Interviewer: The target is a HIT domain-containing protein from Actinomycetes, possibly one domain of it: MYTLVNPPVGLIANLPSPRHTRYKSEVGTSTCAICAKHRGTGPLVSPRIFEDDFVVVTHRPPPPHGRSVPGYVFVETRRHVSGLPSLSEPEALAIARAVWRVSRVLDSELTPEFVFSAIAGRSVPHFHQHVFVRPFGAPSSVSWNDVDSWDEAPRLDEAELALLCRRISLGFEPGQ

The starting design is a 63-residue minibinder: NKKEKEAKQDEAIRIYTRLEILLSAIRSEIKKNGPGSKTSKELKKLAKIIEKMAKAAKKIAQQ

The predicted pose of the binder on its target:
Amino acid sequence: MYTLVNPPVGLIANLPSPRHTRYKSEVGTSTCAICAKHRGTGPLVSPRIFEDDFVVVTHRPPPPHGRSVPGYVFVETRRHVSGLPSLSEPEALAIARAVWRVSRVLDSELTPEFVFSAIAGRSVPHFHQHVFVRPFGAPSSVSWNDVDSWDEAPRLDEAELALLCRRISLGFEPGQ
Amino acid sequence: NKKEKEAKQDEAIRIYTRLEILLSAIRSEIKKNGPGSKTSKELKKLAKIIEKMAKAAKKIAQQ
């Protein structure tokens, strides 16, 4: 089985040389999948849990016709910025608050073994912070960041995830 | 009415999701103990009951 790492030159024949991605920016607002997601288009469109002036909180979508482990969430900037150093102070505070709030809701709604968070952004240079659960009962052989490798992991389809996300959204209101 | 229906769906989806998580834990425990062990046989009986509960909750959540 081939991995798609270095496609042939002919894949983008109507563009400059094989290093067609030598444009100064490989991802801008017009080509950014997260920006498109926020406009309601593209392959990353997914259930929204919360949004304000600075952040959008979304659930990771299932693959087409597939199922996804519940409680894997992204906290995304509205503004197209690449990483932590590029955040304004208000954005940094809004991100932190959203991460903290969604982690509490995930904990209360899913009673997971742990709630993890990570910032990577290697592939999509639009800031997004991962917040995800390790479901109760995950075997020790399953890596902290790879619940998808757990064959018996709980998985929900698109309709079920949409309902769950509506439930999680209600938890963003101030609790008692 | 629409608000009451949504509230019932919201409650049912929470129950369904938690039952699915419990099932996942039980299934992993069965795998860990080996499917033929005495413990796994009892866990399989428990899983069948919870599966029925999850189906019922899912049906309510999707009404």
């Amino acid at each position: 089985m081939y991995t798609l790492v270095n496609p042939p030159v002919g894949l983008i024949a109507n563009l400059p040389s094989p290093r067609h991605t030598r444009y100064k920016s490989e991802v801008g607002t017009s080509t950014c999948a997260i920006c498109a997601k926020h406009r309601g288009t593209g392959p990353l469109v997914s259930p929204r849990i919360f949004e304000d002036d600075f952040v959008v909180v979304t659930h990771r979508p299932p693959p087409p016709h597939g199922r996804s482990v519940p409680g894997y969430v992204f906290v995304e900037t509205r503004r197209h910025v690449s990483g932590l150093p590029s955040l304004s102070e208000p954005e940094a505070l809004a991100i932190a608050r959203a991460v903290w709030r969604v982690s509490r809701v995930l904990d209360s709604e899913l009673t997971p073994e742990f709630v993890f968070s990570a910032i990577a952004g290697r592939s999509v240079p639009h800031f997004h912070q991962h917040v995800f659960v390790r479901p109760f009962g995950a075997p020790s052989s399953v890596s902290w960041n790879d619940v998808d490798s757990w064959d018996e992991a709980p998985r929900l389809d698109e309709a079920e995830l949409a309902l769950l996300c509506r439930r999680i959204s209600l938890g963003f209101e101030p609790g008692q | 009415n629409k608000k009451e229906k949504e509230a019932k769906q919201d409650e049912a989806i929470r129950i369904y999701t938690r039952l699915e998580i419990l099932l996942s834990a039980i299934r992993s425990e069965i795998k860990k103990n080996g499917p033929g062990s005495k413990t796994s046989k009892e866990l399989k009986k428990l899983a069948k009951i919870i599966e029925k509960m999850a189906k019922a909750a899912k049906k309510i959540a999707q009404q």

Where do they meet?

Designer: The binder's first helix lies across the target's helical residues S108 to L110 and A159 to L170, and reaches loops around W150 to D157. Its second helix contacts target E160. Every structure and outcome here is computed by evaluating modelled interfaces, and none is measured.

Interviewer: Start with E6->R + I21->K. Binder E6 rests against target R166, and I21 against target L110 and P154.

Designer: Predicted affinity falls sharply, and the model finds no reliable binding position. A positive charge near R166 could be repelled, and lysine probably suits the nonpolar patch poorly, but either substitution could be responsible.

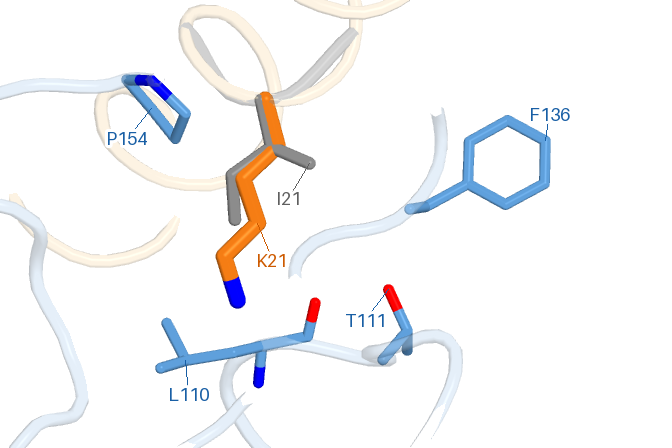
I21->K laid onto the earlier pose near target L110, F136 and P154, with the old side chain gray, the new one orange and target residues blue. Throughout, dashed lines are the polar contacts of just the one model drawn; some don't hold up in repeat predictions, and the text doesn't count them.

Interviewer: What about S28->A? The serine hydrogen-bonds to target W150.

Designer: The prediction is essentially unchanged, so serine stays. Alanine sits against W150 instead, which suggests the hydrogen bond is dispensable.

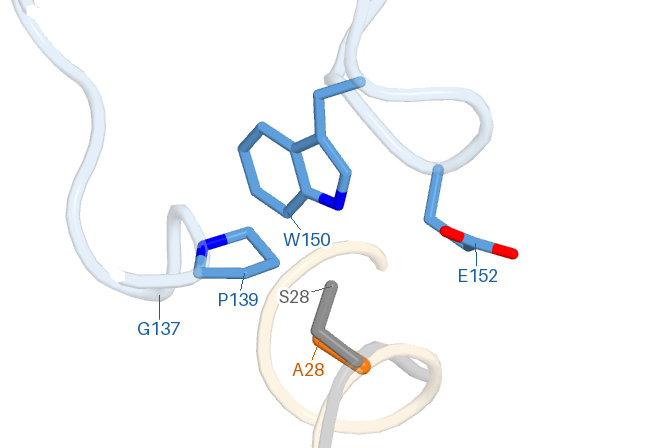
S28->A beside target P139, W150 and E152.

Interviewer: And E20->L, where the glutamate only grazes target P154?

Designer: That variant outperforms the start in silico and becomes the current lead. Leucine brushes target P154, R155 and L156, while binder T17 loses contact with target P70. Such light contacts explain little, though a nonpolar side chain may suit the proline and leucine better and help stabilize the binder's helix.

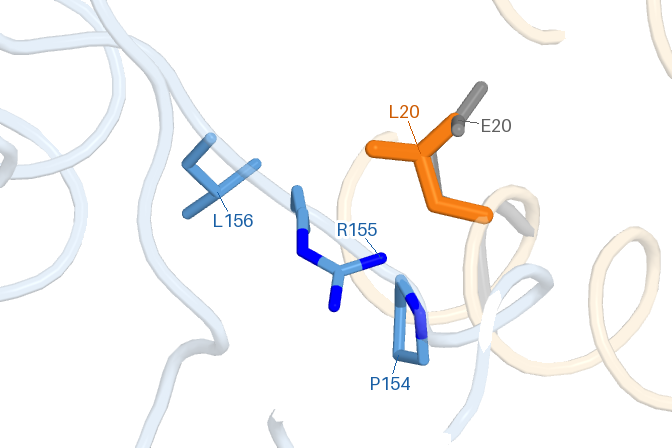
E20->L near target P154, R155 and L156.

Interviewer: In E11->F + A25->L, both old residues are marginal: E11 skims target R167, and A25 skims target F136 and G137.

Designer: Predicted affinity falls, and neither is kept. L25 meets F136 and binder K58 gains a salt bridge to target D157, but F11 finds no consistent partner and binder I21 leaves target L110. Exposing phenylalanine or disturbing I21 might outweigh the gains.

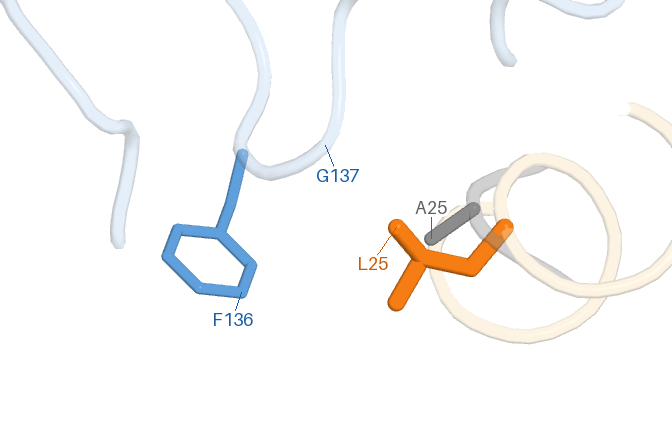
A25->L beside target F136 and G137.

Interviewer: How does S24->N fare? Serine nestles against target W150 and A153 and hydrogen-bonds to the backbone of target E152.

Designer: It underperforms badly in silico, with no dependable docking. The helix runs close to the target loop here, so I infer that asparagine is too large.

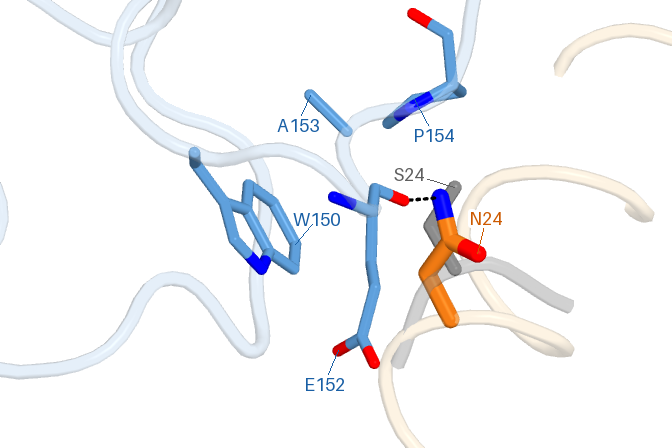
S24->N among target W150, E152, A153 and P154.

Interviewer: R14->K + S24->G changes that same serine, plus an arginine that forms a salt bridge with target E109 and lies against the like-charged target R167.

Designer: Predicted affinity rises, and both enter the current lead. K14 loses the bridge but remains against R167, and G24 only grazes W150 and E152. Binder L20 now packs against target P154, K31 against target E152, and D10 gains a backbone hydrogen bond to R167. Glycine may let the helix settle closer, although its effect cannot be separated from lysine's.

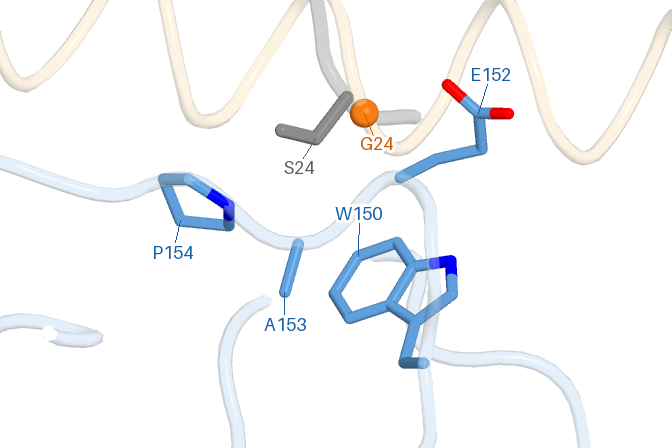
S24->G beside target W150, E152, A153 and P154.

Interviewer: What does I13->L do? Isoleucine contacts target E160, L163, L164 and R167.

Designer: It brings a large drop in predicted affinity. Leucine keeps only L163 and L164, and binder K31 stops packing against target E152. The two side chains are isomers, so shape probably matters: isoleucine branches nearer the backbone and seems to fill this spot better.

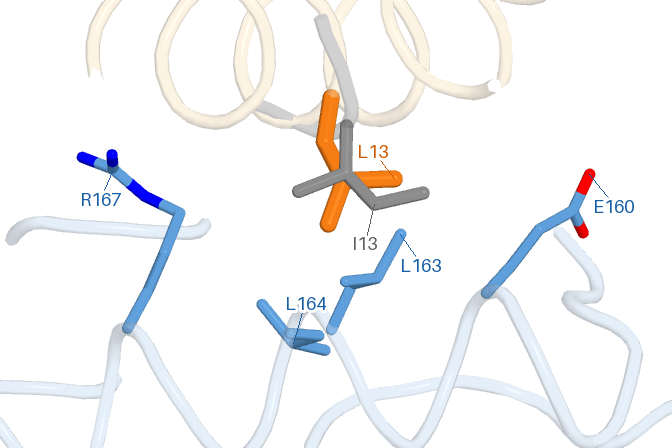
I13->L among target E160, L163, L164 and R167.

Interviewer: Take Q9->A + I13->K, changing that isoleucine along with a glutamine resting on target L163.

Designer: This underperforms the current lead by a wide margin in silico, and its placement is uncertain. Lysine would put charge among leucines and near target R167, a plausible cause, though trimming Q9 may contribute.

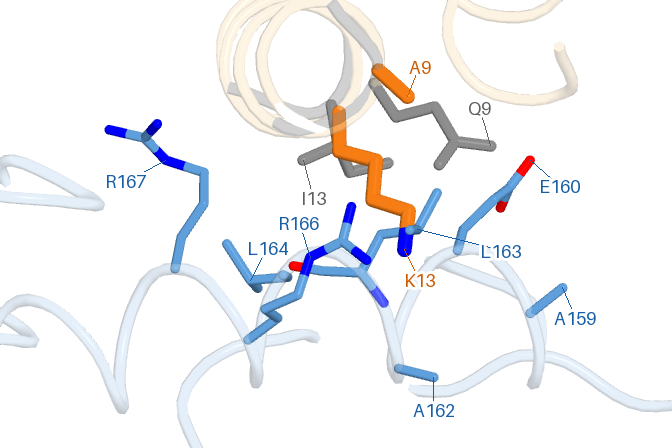
Q9->A + I13->K laid onto the earlier pose near target E160, L163, L164 and R167.

Interviewer: And Q9->E + K31->R? Q9 has that L163 contact, while K31 lies against target E152 and forms a salt bridge with it.

Designer: Predicted affinity falls steeply. E9 makes no lasting contact, and R31 keeps the bridge without the packing. Losing cover over L163 may hurt, but neither substitution is isolated.

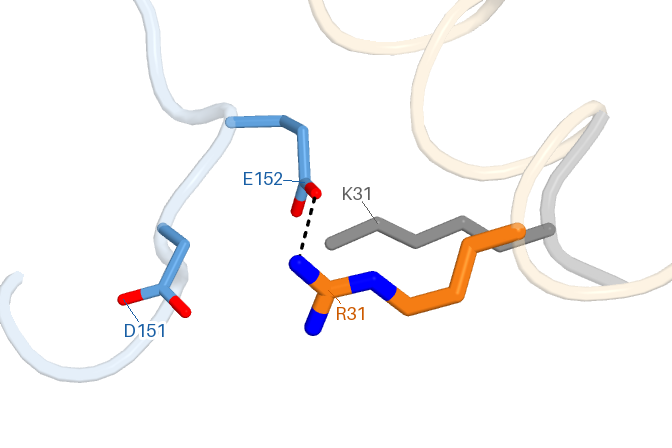
K31->R near target D151 and E152.

Interviewer: Consider I21->M + G24->H. I21 sits on target P154, and G24 lightly touches target W150 and E152.

Designer: The pair underperforms heavily in silico, despite new contacts. M21 reaches target P135 as well as P154, while H24 meets A153 and P154 and hydrogen-bonds to the E152 backbone. However, binder S28 swaps W150 for target G137, and binder R27 and K31 stop packing against E152. Histidine's bulk may displace the helix, consistent with asparagine's result, though methionine could share the blame.

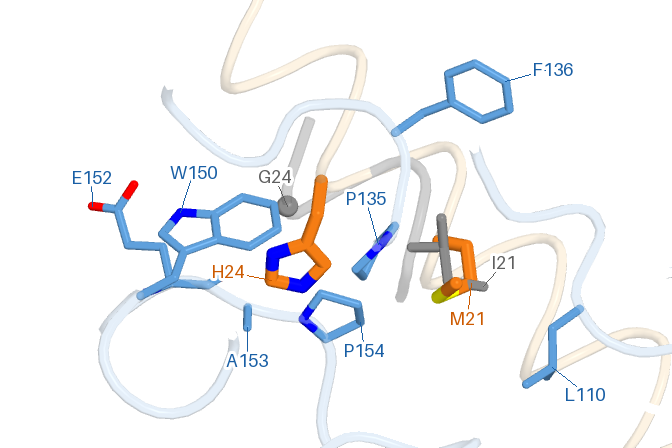
I21->M + G24->H near target P135, W150, E152 and P154.

Interviewer: What of I21->L + R27->H, where I21 rests on target P154 and R27 on target E152?

Designer: Predicted affinity drops a long way, and no convincing arrangement emerges. Leucine may fit differently, and histidine is shorter than arginine and usually uncharged, so probably a poorer partner for glutamate. Their effects cannot be separated.

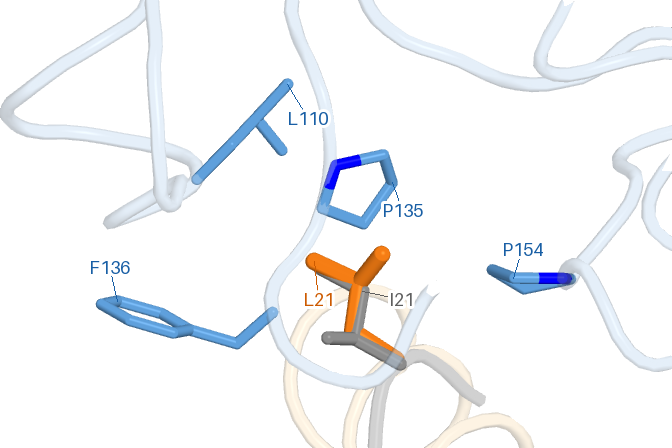
I21->L near target L110, F136 and P154.

Interviewer: How about L20->D, replacing the leucine against target P154?

Designer: In silico it underperforms severely, without a trustworthy pose. Glutamate allowed docking here earlier, so charge alone is an incomplete explanation. Aspartate holds its charge nearer the backbone, favors helices less and probably covers the proline poorly.

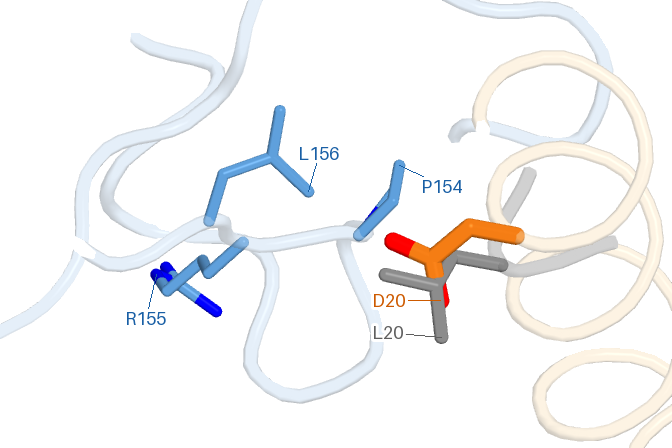
L20->D near target P154, R155 and L156.

Interviewer: With E6->L + S28->T, the old residues contact target R166 and hydrogen-bond to target W150, respectively.

Designer: Predicted affinity holds about level, and the current lead stands. L6 has no regular partner, while T28 preserves the hydrogen bond and adds contact with target P139. Both positions seem tolerant, unless opposing effects cancel.

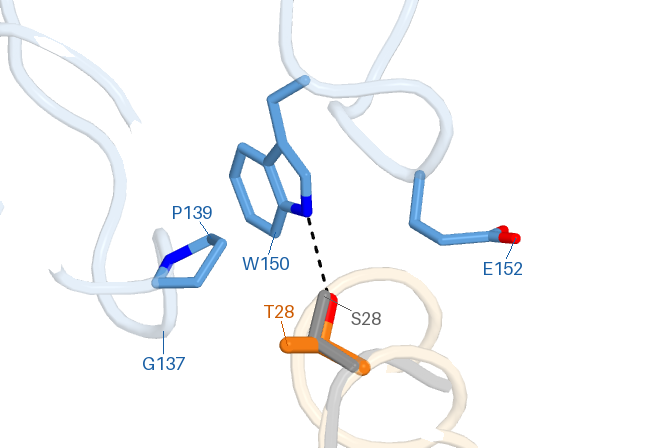
S28->T beside target P139 and W150.

Interviewer: What happens with D10->L + Q62->H? D10 has a salt bridge to target R166, plus packing and a backbone hydrogen bond with target R167. Q62, on the second helix, skims target E160.

Designer: This outperforms the current lead in silico and replaces it. L10 lies against target L163, R166 and R167, retaining the backbone bond. H62 touches and hydrogen-bonds to E160, while binder Y16 loses its own bond there. Binder R27 gains a salt bridge with target E152 as K31 loses its packing on it. Arginine's hydrocarbon stem can suit leucine, which may offset D10's lost bridge, but the credit belongs to the pair.

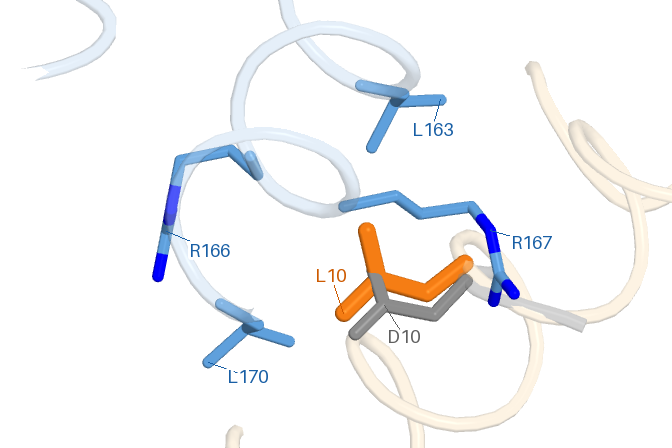
D10->L among target L163, R166, R167 and L170.

Interviewer: And A61->V, where alanine just brushes target L163?

Designer: There is no real change in predicted affinity, so alanine remains. Valine only skims target E160 and L163, and binder A25 loses contact with target F136. Position 61 seems too peripheral for the added bulk to help.

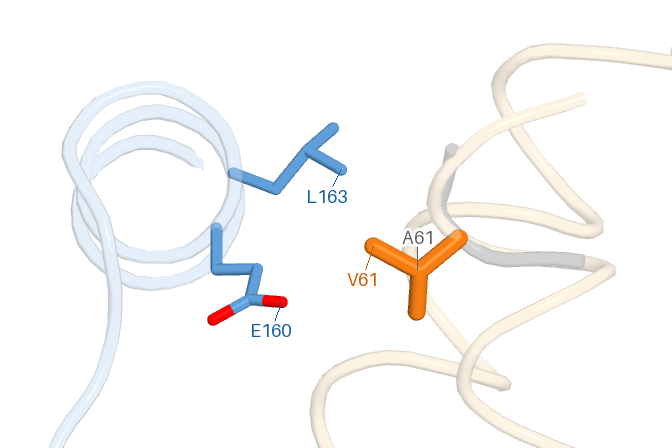
A61->V near target E160 and L163.

Interviewer: Y16->L replaces a tyrosine lying against target L156 and E160. What follows?

Designer: It performs on a par with the current lead in silico and is not adopted. Leucine retains only E160, while binder H62 gains a hydrogen bond to target D157. The ring appears optional, or that bond compensates.

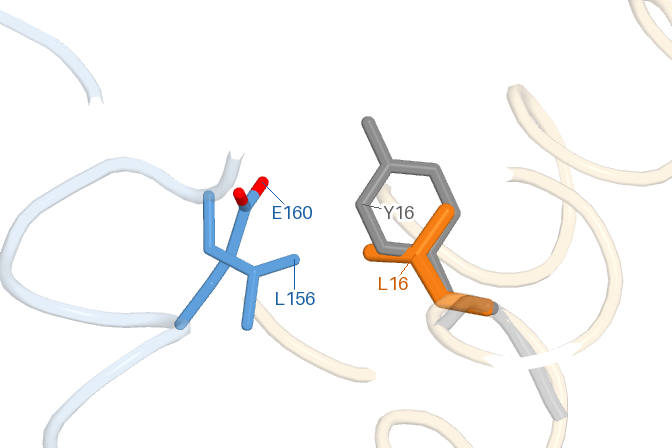
Y16->L beside target L156 and E160.

Interviewer: What about L10->D + L20->F? L10 contacts target L163, R166 and R167, with its backbone bond to R167, and L20 rests on target P154.

Designer: Predicted affinity plunges, and the model cannot place the binder with confidence. Earlier leads docked with D10, so I suspect phenylalanine crowds the loop, although losing L10's packing may add to the cost.

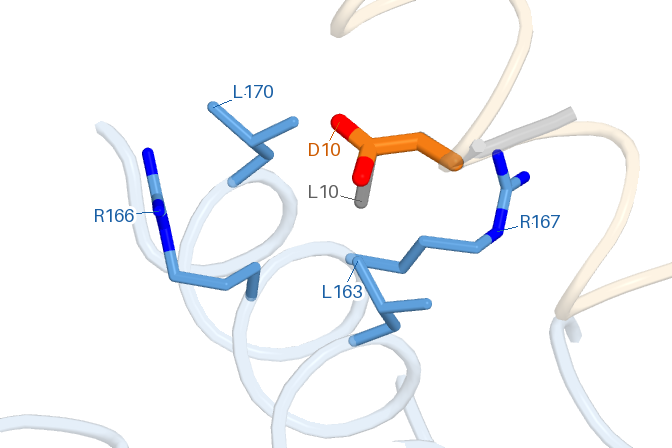
L10->D laid onto the earlier pose near target L163, R166 and R167.

Interviewer: Which design comes out best overall?

Designer: The one carrying D10->L + R14->K + E20->L + S24->G + Q62->H. It far outperforms the start in silico, and its interface is predicted with confidence: NKKEKEAKQLEAIKIYTRLLILLGAIRSEIKKNGPGSKTSKELKKLAKIIEKMAKAAKKIAHQ

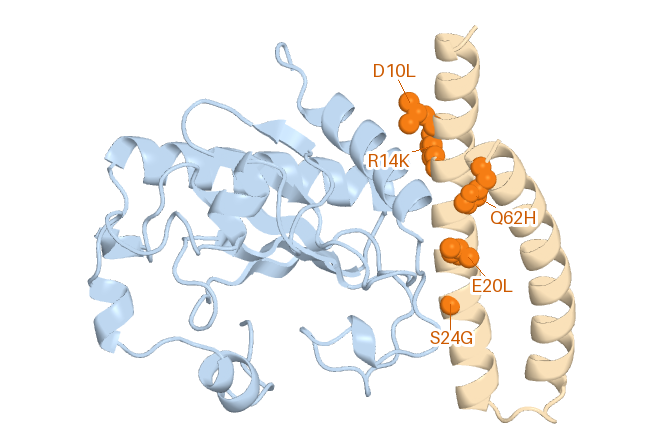
The whole final complex, with the target pale blue, the binder pale orange and side chains differing from the start as orange spheres.

Interviewer: What does this target want from a binder?

Designer: The predictions favor a helix covering two largely nonpolar patches. Around target L163 and R167, they favor isoleucine at binder position 13, flanked by Q9 and L10. Around target P154, L110 and F136, they favor L20 and I21, with glycine or serine at 24. The evidence is clearest at 13, 20 and 24, since 9, 10 and 21 change only in pairs.

Polar contacts border these patches in the model: binder R18 with the backbone of target S108 and E109, R27 with target E152, and H62 with target E160. Positions 6, 16, 28 and 61 appear to allow some variation. The predictions argue against larger side chains at 24, aspartate at 20 and even leucine at 13, and more tentatively against lysine at 13 or 21 and phenylalanine at 20.